# Fitting a minibinder to a secreted Mycobacterium protein

How do you grip a surface where oily and charged groups sit side by side? This site on a secreted Mycobacterium protein mixes strands with proline-rich loops, and aromatic rings with acids and bases. A binder has to cover the greasy parts without leaving charges buried and unpaired.

The target sequence: MSGHRKKAMLALAAASLAATLAPNAVAAAEPSWNGQYLVTLSANAKTGTSMAANRPEYPHKANYTFSSRCASDVCIATVVDAPPPKNEFIPRPIEYTWNGTQWVREISWQWDCLLPDGTIEYAPAKSITAYTPGQYGILTGVFHTDIASGTCKGNVDMPVSAKPIVG

The 77-residue starting binder: MSEEERADALIELIARTPAMRRFHEENYGTDDPDDIKDGARSAGIKSVDDLRAFLAELFRLEGLSRADFERLARIVR

Folding the sequences together gives this model.
Amino acid sequence: MSGHRKKAMLALAAASLAATLAPNAVAAAEPSWNGQYLVTLSANAKTGTSMAANRPEYPHKANYTFSSRCASDVCIATVVDAPPPKNEFIPRPIEYTWNGTQWVREISWQWDCLLPDGTIEYAPAKSITAYTPGQYGILTGVFHTDIASGTCKGNVDMPVSAKPIVG
Amino acid sequence: MSEEERADALIELIARTPAMRRFHEENYGTDDPDDIKDGARSAGIKSVDDLRAFLAELFRLEGLSRADFERLARIVR
Repeated sequence: MSGHRKKAMLALAAASLAATLAPNAVAAAEPSWNGQYLVTLSANAKTGTSMAANRPEYPHKANYTFSSRCASDVCIATVVDAPPPKNEFIPRPIEYTWNGTQWVREISWQWDCLLPDGTIEYAPAKSITAYTPGQYGILTGVFHTDIASGTCKGNVDMPVSAKPIVG
Repeated sequence: MSEEERADALIELIARTPAMRRFHEENYGTDDPDDIKDGARSAGIKSVDDLRAFLAELFRLEGLSRADFERLARIVR
């Protein structure tokens, strides 16, 4: 199936196209992503060419703590409290790199395709998650996955958001 | 009644079960049946077959225990 939609899955990279169309803002000298966030992966609003995009699915929510730092012109934001992923092929740590407008994570992993007979068919997948900072400290983006082979071959897009948690 | 109406009636029923309330509390921080119903309805379930597939996904991929899945599957059968 679509790689554990639980708390661990919410940190995966999403499609970059929506984020790259924004005009260049006057960049802050150094971006930051720090504190606790409610991260939502809207798997219930997924789209795509894969059969996995048509299966009913809960949105996935997780409270994550982000910690970012910049060194040598590279800014990285890391989730410091993510539990082990239920799909063992999902890489840890959960890290995003700033590209000037978005926090981006690209991973290669194994999509866990749930078949009609209740078994799981693993297939190579590549995902890009890109979060764009917005108003009120809220980040939004898309979790984009390309599944290379098997019954779930195709793509899946899921909207993602990260909203600051007070307290 | 339509397949969608049958599925919705079953969603109403399972939303009150200890199995779904435990799962929802653990994964979403609330066991309120109204929140469970809203979540399941937002998942795009249009038939009883969709609901069965949805529960199977919770079991195989999302951490619903085998015992709780079997209880829910009996209800949705």

Every structure and outcome here is computed, and none is measured. Each candidate changes binder residues in the working design, meaning the best so far, and is compared with it.

## 1. E57N

The binder's E57 sits in helix 4 and has no contacts to assign, since the starting design has no reliable placement on the target.

The result is a predicted gain, and E57N enters the working design. N57 rests against the target's R55. The target has its own E57 nearby, so removing a negative charge may ease repulsion.

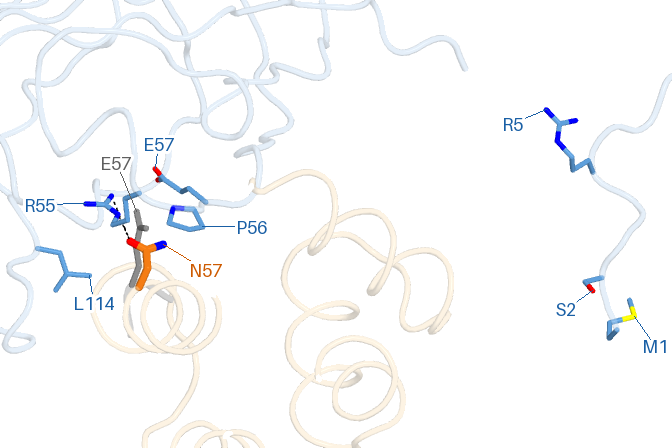
E57N near the target's R55, P56 and E57, with the old side chain gray, the new one orange and target residues blue. In every panel, a dashed line is a polar contact in that particular model; the discussion ignores those that don't recur across predictions.

## 2. H24F + N27W

In helix 2, H24 lies against the target's Y58 and hydrogen-bonds to it, while N27 grazes the target's K86.

The pair brings a predicted loss, with no dependable docking. Phenylalanine cannot keep histidine's hydrogen bond, which may matter, but the bulky tryptophan could also contribute.

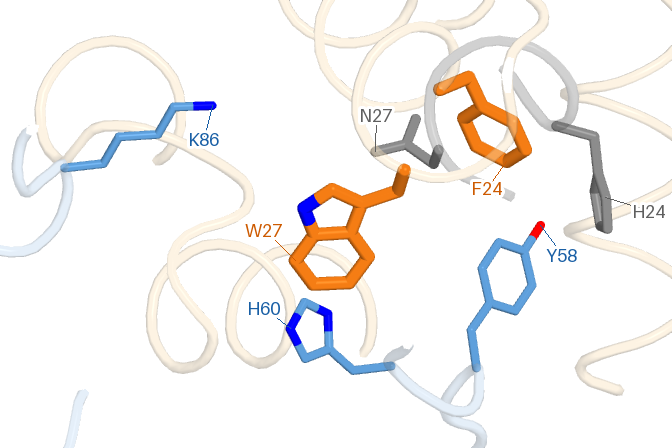
H24F and N27W beside the target's Y58, H60 and K86.

## 3. Y28V + D50Y

Y28 in helix 2 touches the target's Y58 and hydrogen-bonds to the backbone of its P59. D50 in helix 4 meets the target's P56.

A large predicted loss follows, and the placement becomes uncertain. Valine has neither tyrosine's reach nor its hydroxyl, while position 50 trades a small acid for a big ring. Either could be costly.

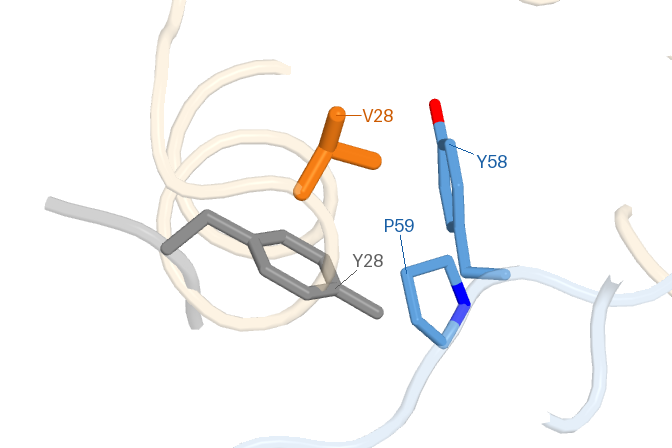
Y28V near the target's Y58 and P59, with the variant laid onto the earlier pose.

## 4. H24Y + L58F

Both old residues contact the target's Y58: H24 through packing and a hydrogen bond, and helix 4's L58 through packing alone.

This candidate suffers a large predicted loss and finds no clear binding position. Two enlarged side chains may crowd the same target ring.

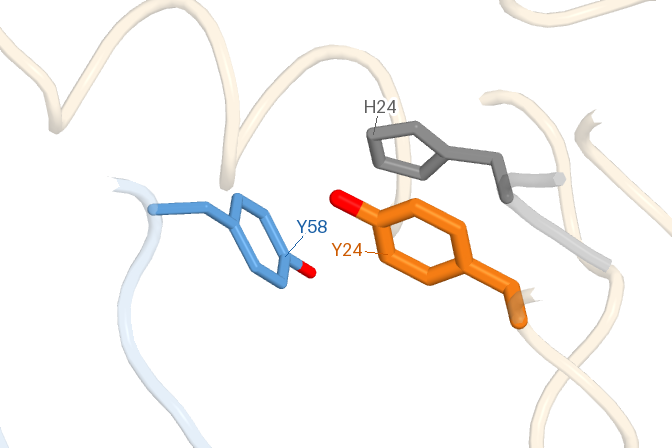
H24Y next to the target's Y58.

## 5. Y28M + F54Y

Y28 holds the target's Y58 and the backbone of its P59. F54, in helix 4, lies across the target's P56, E57 and Y58.

The prediction is a loss, without a trustworthy complex to inspect. Methionine gives up a hydrogen bond, and the added hydroxyl at 54 may lack room or a partner.

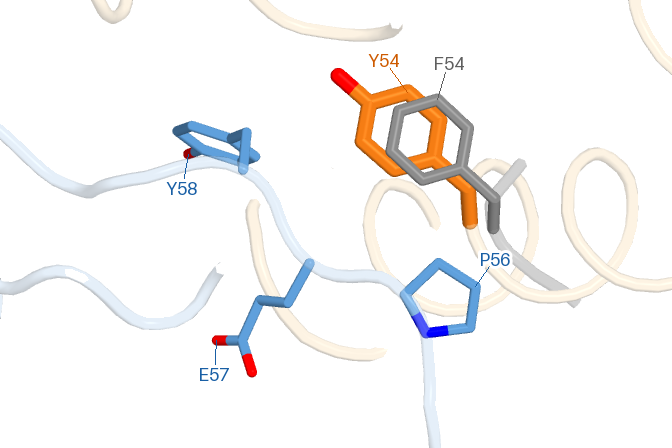
F54Y with the target's P56, E57 and Y58.

## 6. S42H + F54I

S42 in helix 3 only brushes the target's N44, whereas F54 covers the target loop from P56 to Y58.

Together they give a predicted loss and leave the docking unresolved. Isoleucine branches close to the backbone and may suit this helix poorly, though the histidine cannot be ruled out.

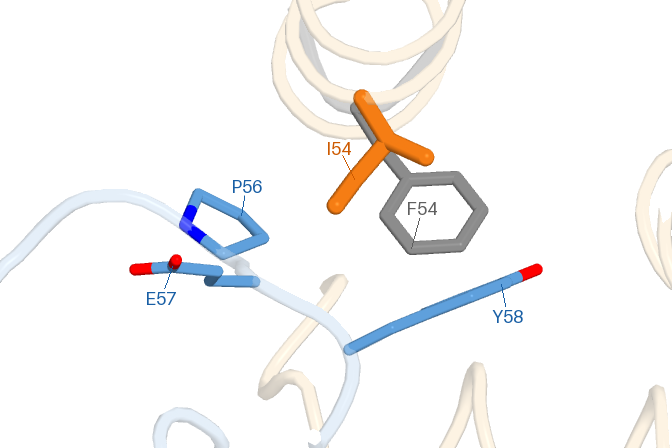
F54I with the target's P56, E57 and Y58.

## 7. N27W + F54L

N27 is just within reach of the target's K86, and F54 sits on the target's P56, E57 and Y58.

This time there is a predicted gain, and both changes carry forward. W27 leans on K86, while L54 keeps all three of phenylalanine's partners. The indole probably offers a broad face to lysine's carbon chain, and leucine may fit the loop more easily, but neither is isolated. Candidate 2's loss now seems more likely to stem from H24F.

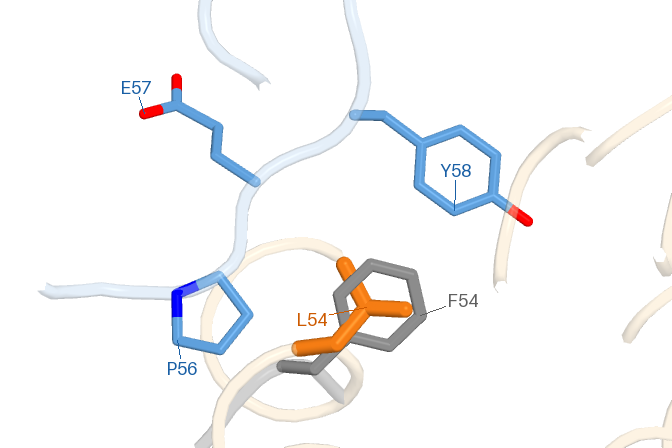
F54L with the target's P56, E57 and Y58.

## 8. A40L + A56L

Two alanines make only glancing contact: A40 in helix 3 with the target's Y58, and A56 in helix 4 with its L114.

The double change earns a predicted gain and joins the working design. L40 reaches Y58 and L56 settles against the target's G118, although the binder's I45 loses touch with the target's P56. The longer nonpolar chains plausibly fill gaps that methyl groups leave open.

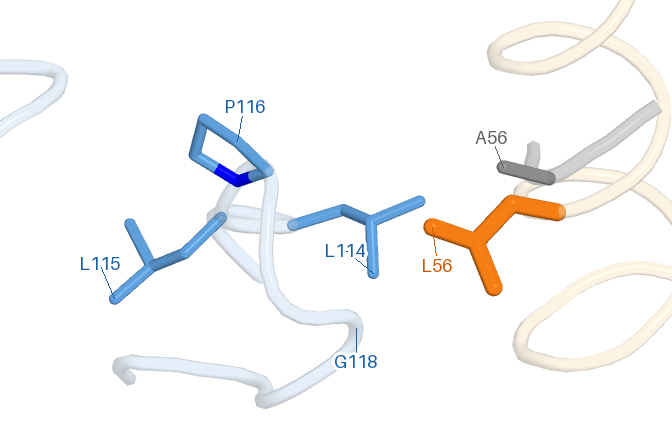
A56L near the target's L114, L115, P116 and G118.

## 9. Y28V + R60Q

Y28 now rests on the target's Y58. R60 in helix 4 runs along the target's L114 and I120 and hydrogen-bonds to the backbone of its G118.

The outcome is a predicted loss. V28 makes no lasting contact. Q60 keeps L114 and the hydrogen bond, and touches G118, but lets go of I120. Both replacements are shorter, so lost reach is a likely cause.

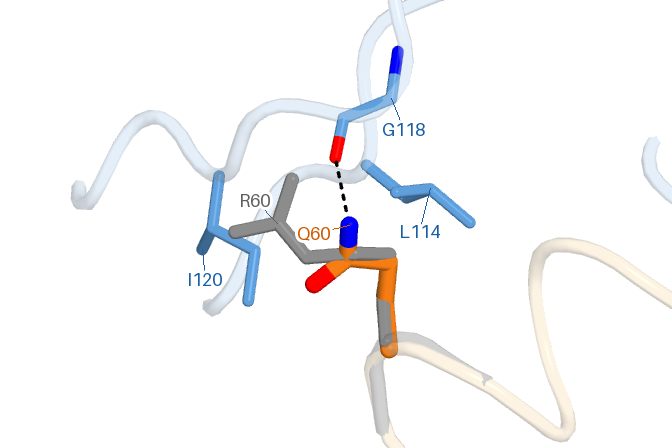
R60Q near the target's L114, G118 and I120, with the old binder laid onto the new pose.

## 10. F23L + L56A

F23 in helix 2 has no consistent target partner, and L56 sits against the target's G118.

The predicted loss is large, and the binder no longer docks convincingly. Returning to alanine removes a contact added in candidate 8, but F23 might also support the binder's own fold.

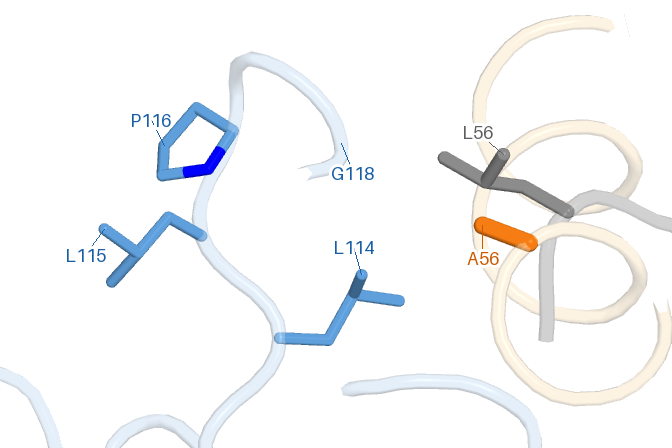
L56A near the target's L114, L115, P116 and G118.

## 11. L61R + E62L

L61 in helix 4 touches the target's D112 and I120. E62, in the following loop, lies close to the like-charged target E57, but makes a salt bridge and a backbone hydrogen bond with the target's K86.

On balance, it is a predicted loss. R61 forms salt bridges with the target's E57 and D112, and L62 meets its H60. The binder's A53 and N57 also pick up the target's P56 and L114, respectively. These additions apparently fail to repay the lost links to K86 and I120, though contacts alone do not settle it.

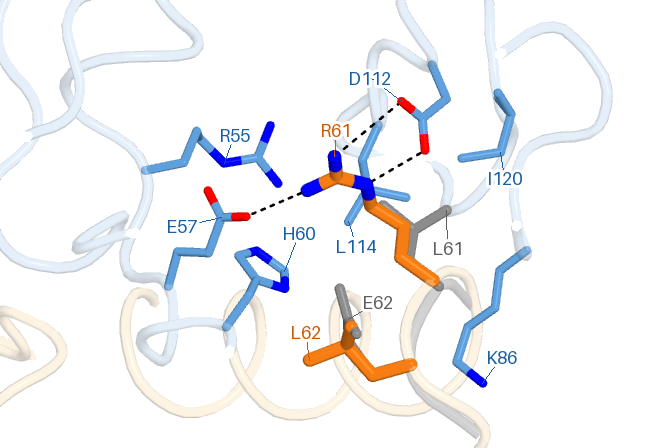
L61R and E62L among the target's E57, H60, K86, D112 and I120.

## 12. H24Y + G39F

H24 still lies against the target's Y58 and hydrogen-bonds to it. G39 in helix 3 skims the same residue.

The changes produce a large predicted loss and no credible placement. As in candidate 4, added bulk around Y58 is a plausible cause. H24Y appears in both, but never alone.

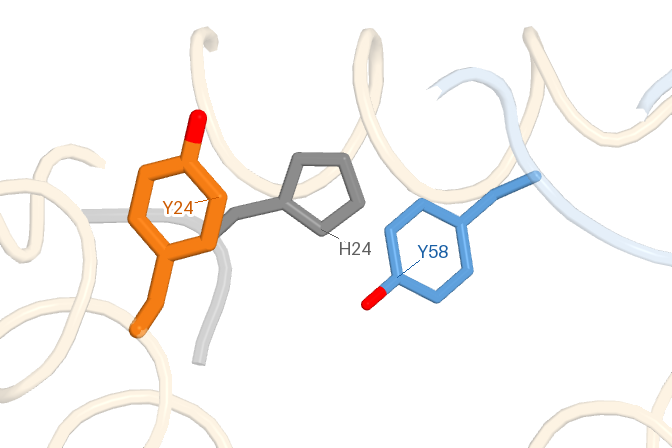
H24Y next to the target's Y58.

## 13. F59H + L61Q

In helix 4, F59 has no regular contact with the target, while L61 touches the target's D112 and I120.

A predicted gain puts both changes into the working design, and the binder shifts position. H59 meets the target's N87, and Q61 touches and hydrogen-bonds to the target's E57. Polar side chains probably suit these polar neighbors.

Helix 2 changes partners too. F23 reaches the target's Y58, E26 forms a salt bridge with its K86, and W27 moves from K86 to its H60. H24 loses Y58 altogether.

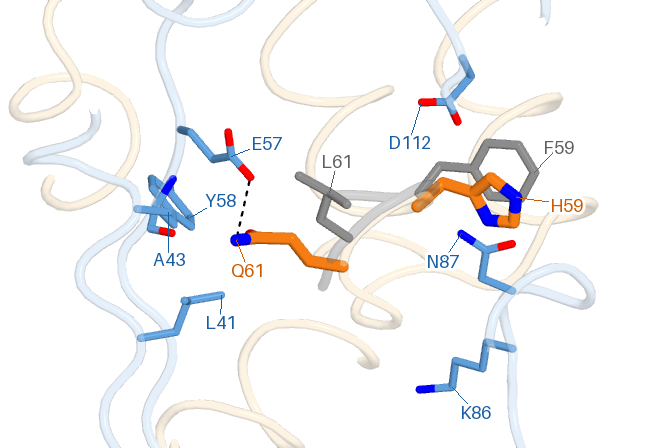
F59H and L61Q near the target's E57, N87 and D112, with the old binder laid onto the new pose.

## 14. L54Y + G63M

L54 spans the target's P56, E57 and Y58. G63, in the loop after helix 4, only just reaches the target's K86.

Here the predicted loss is large, with the docking left in doubt. Tyrosine at 54 has now featured in two losses, suggesting a poor fit, although replacing glycine may also strain the binder's loop.

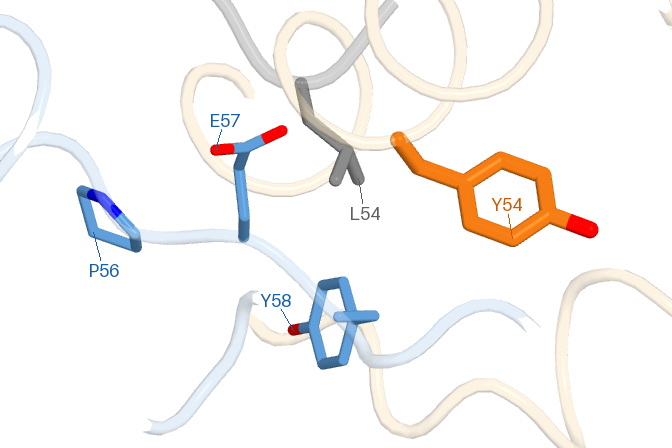
L54Y with the target's P56, E57 and Y58.

## 15. F23N + H24F

F23 now lies against the target's Y58, while its neighbor H24 has no persistent target contact.

The result is a predicted gain, and both changes stay. N23 hydrogen-bonds to Y58 and F24 presses against it. W27 adds the target's Y58 and P59, and Y28 adds its K61. In exchange, Y58 loses backbone hydrogen bonds from the binder's G39 and L40, and contact with its A43.

Why does H24F fare differently than in candidate 2? Probably because the histidine no longer has a hydrogen bond to lose, and N23 can supply one.

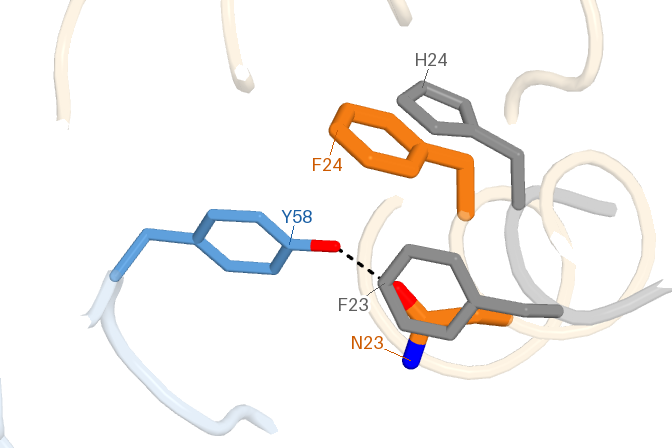
F23N and H24F beside the target's Y58.

## What this target wants

Candidate 15 is the best design overall, with a large predicted gain over the start and a confidently modelled interface. It carries F23N + H24F + N27W + A40L + F54L + A56L + E57N + F59H + L61Q.

Its sequence: MSEEERADALIELIARTPAMRRNFEEWYGTDDPDDIKDGLRSAGIKSVDDLRALLLNLHRQEGLSRADFERLARIVR

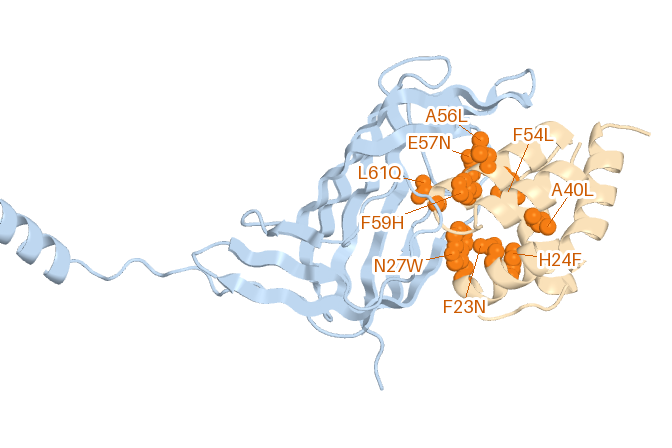
The final complex, with the target pale blue, the binder pale orange and side chains that differ from the start as orange spheres.

The predictions favor surrounding the target's Y58 with aromatics at binder positions 24, 27 and 28, leucines at 54 and 58, and a hydrogen-bonding asparagine at 23. Neutral N57 bonds to the backbone of the target's P56, while L56 covers its D112, L114 and I120.

Around this core, they favor matched polar and charged groups. The binder's D49 and D50 pair with the target's R55, E26 with its K86, and E62 with its R92. The binder's H59 meets the target's N87, and R60 lies along its W109 and W111 while forming a salt bridge with its D112.

The predictions argue against tyrosine at 24 or 54, isoleucine at 54, shortening 28, 56 or 60, and giving up the acid at 62. Each of these comes from paired changes, so treat it as a caution that may depend on neighboring residues and on how the binder sits.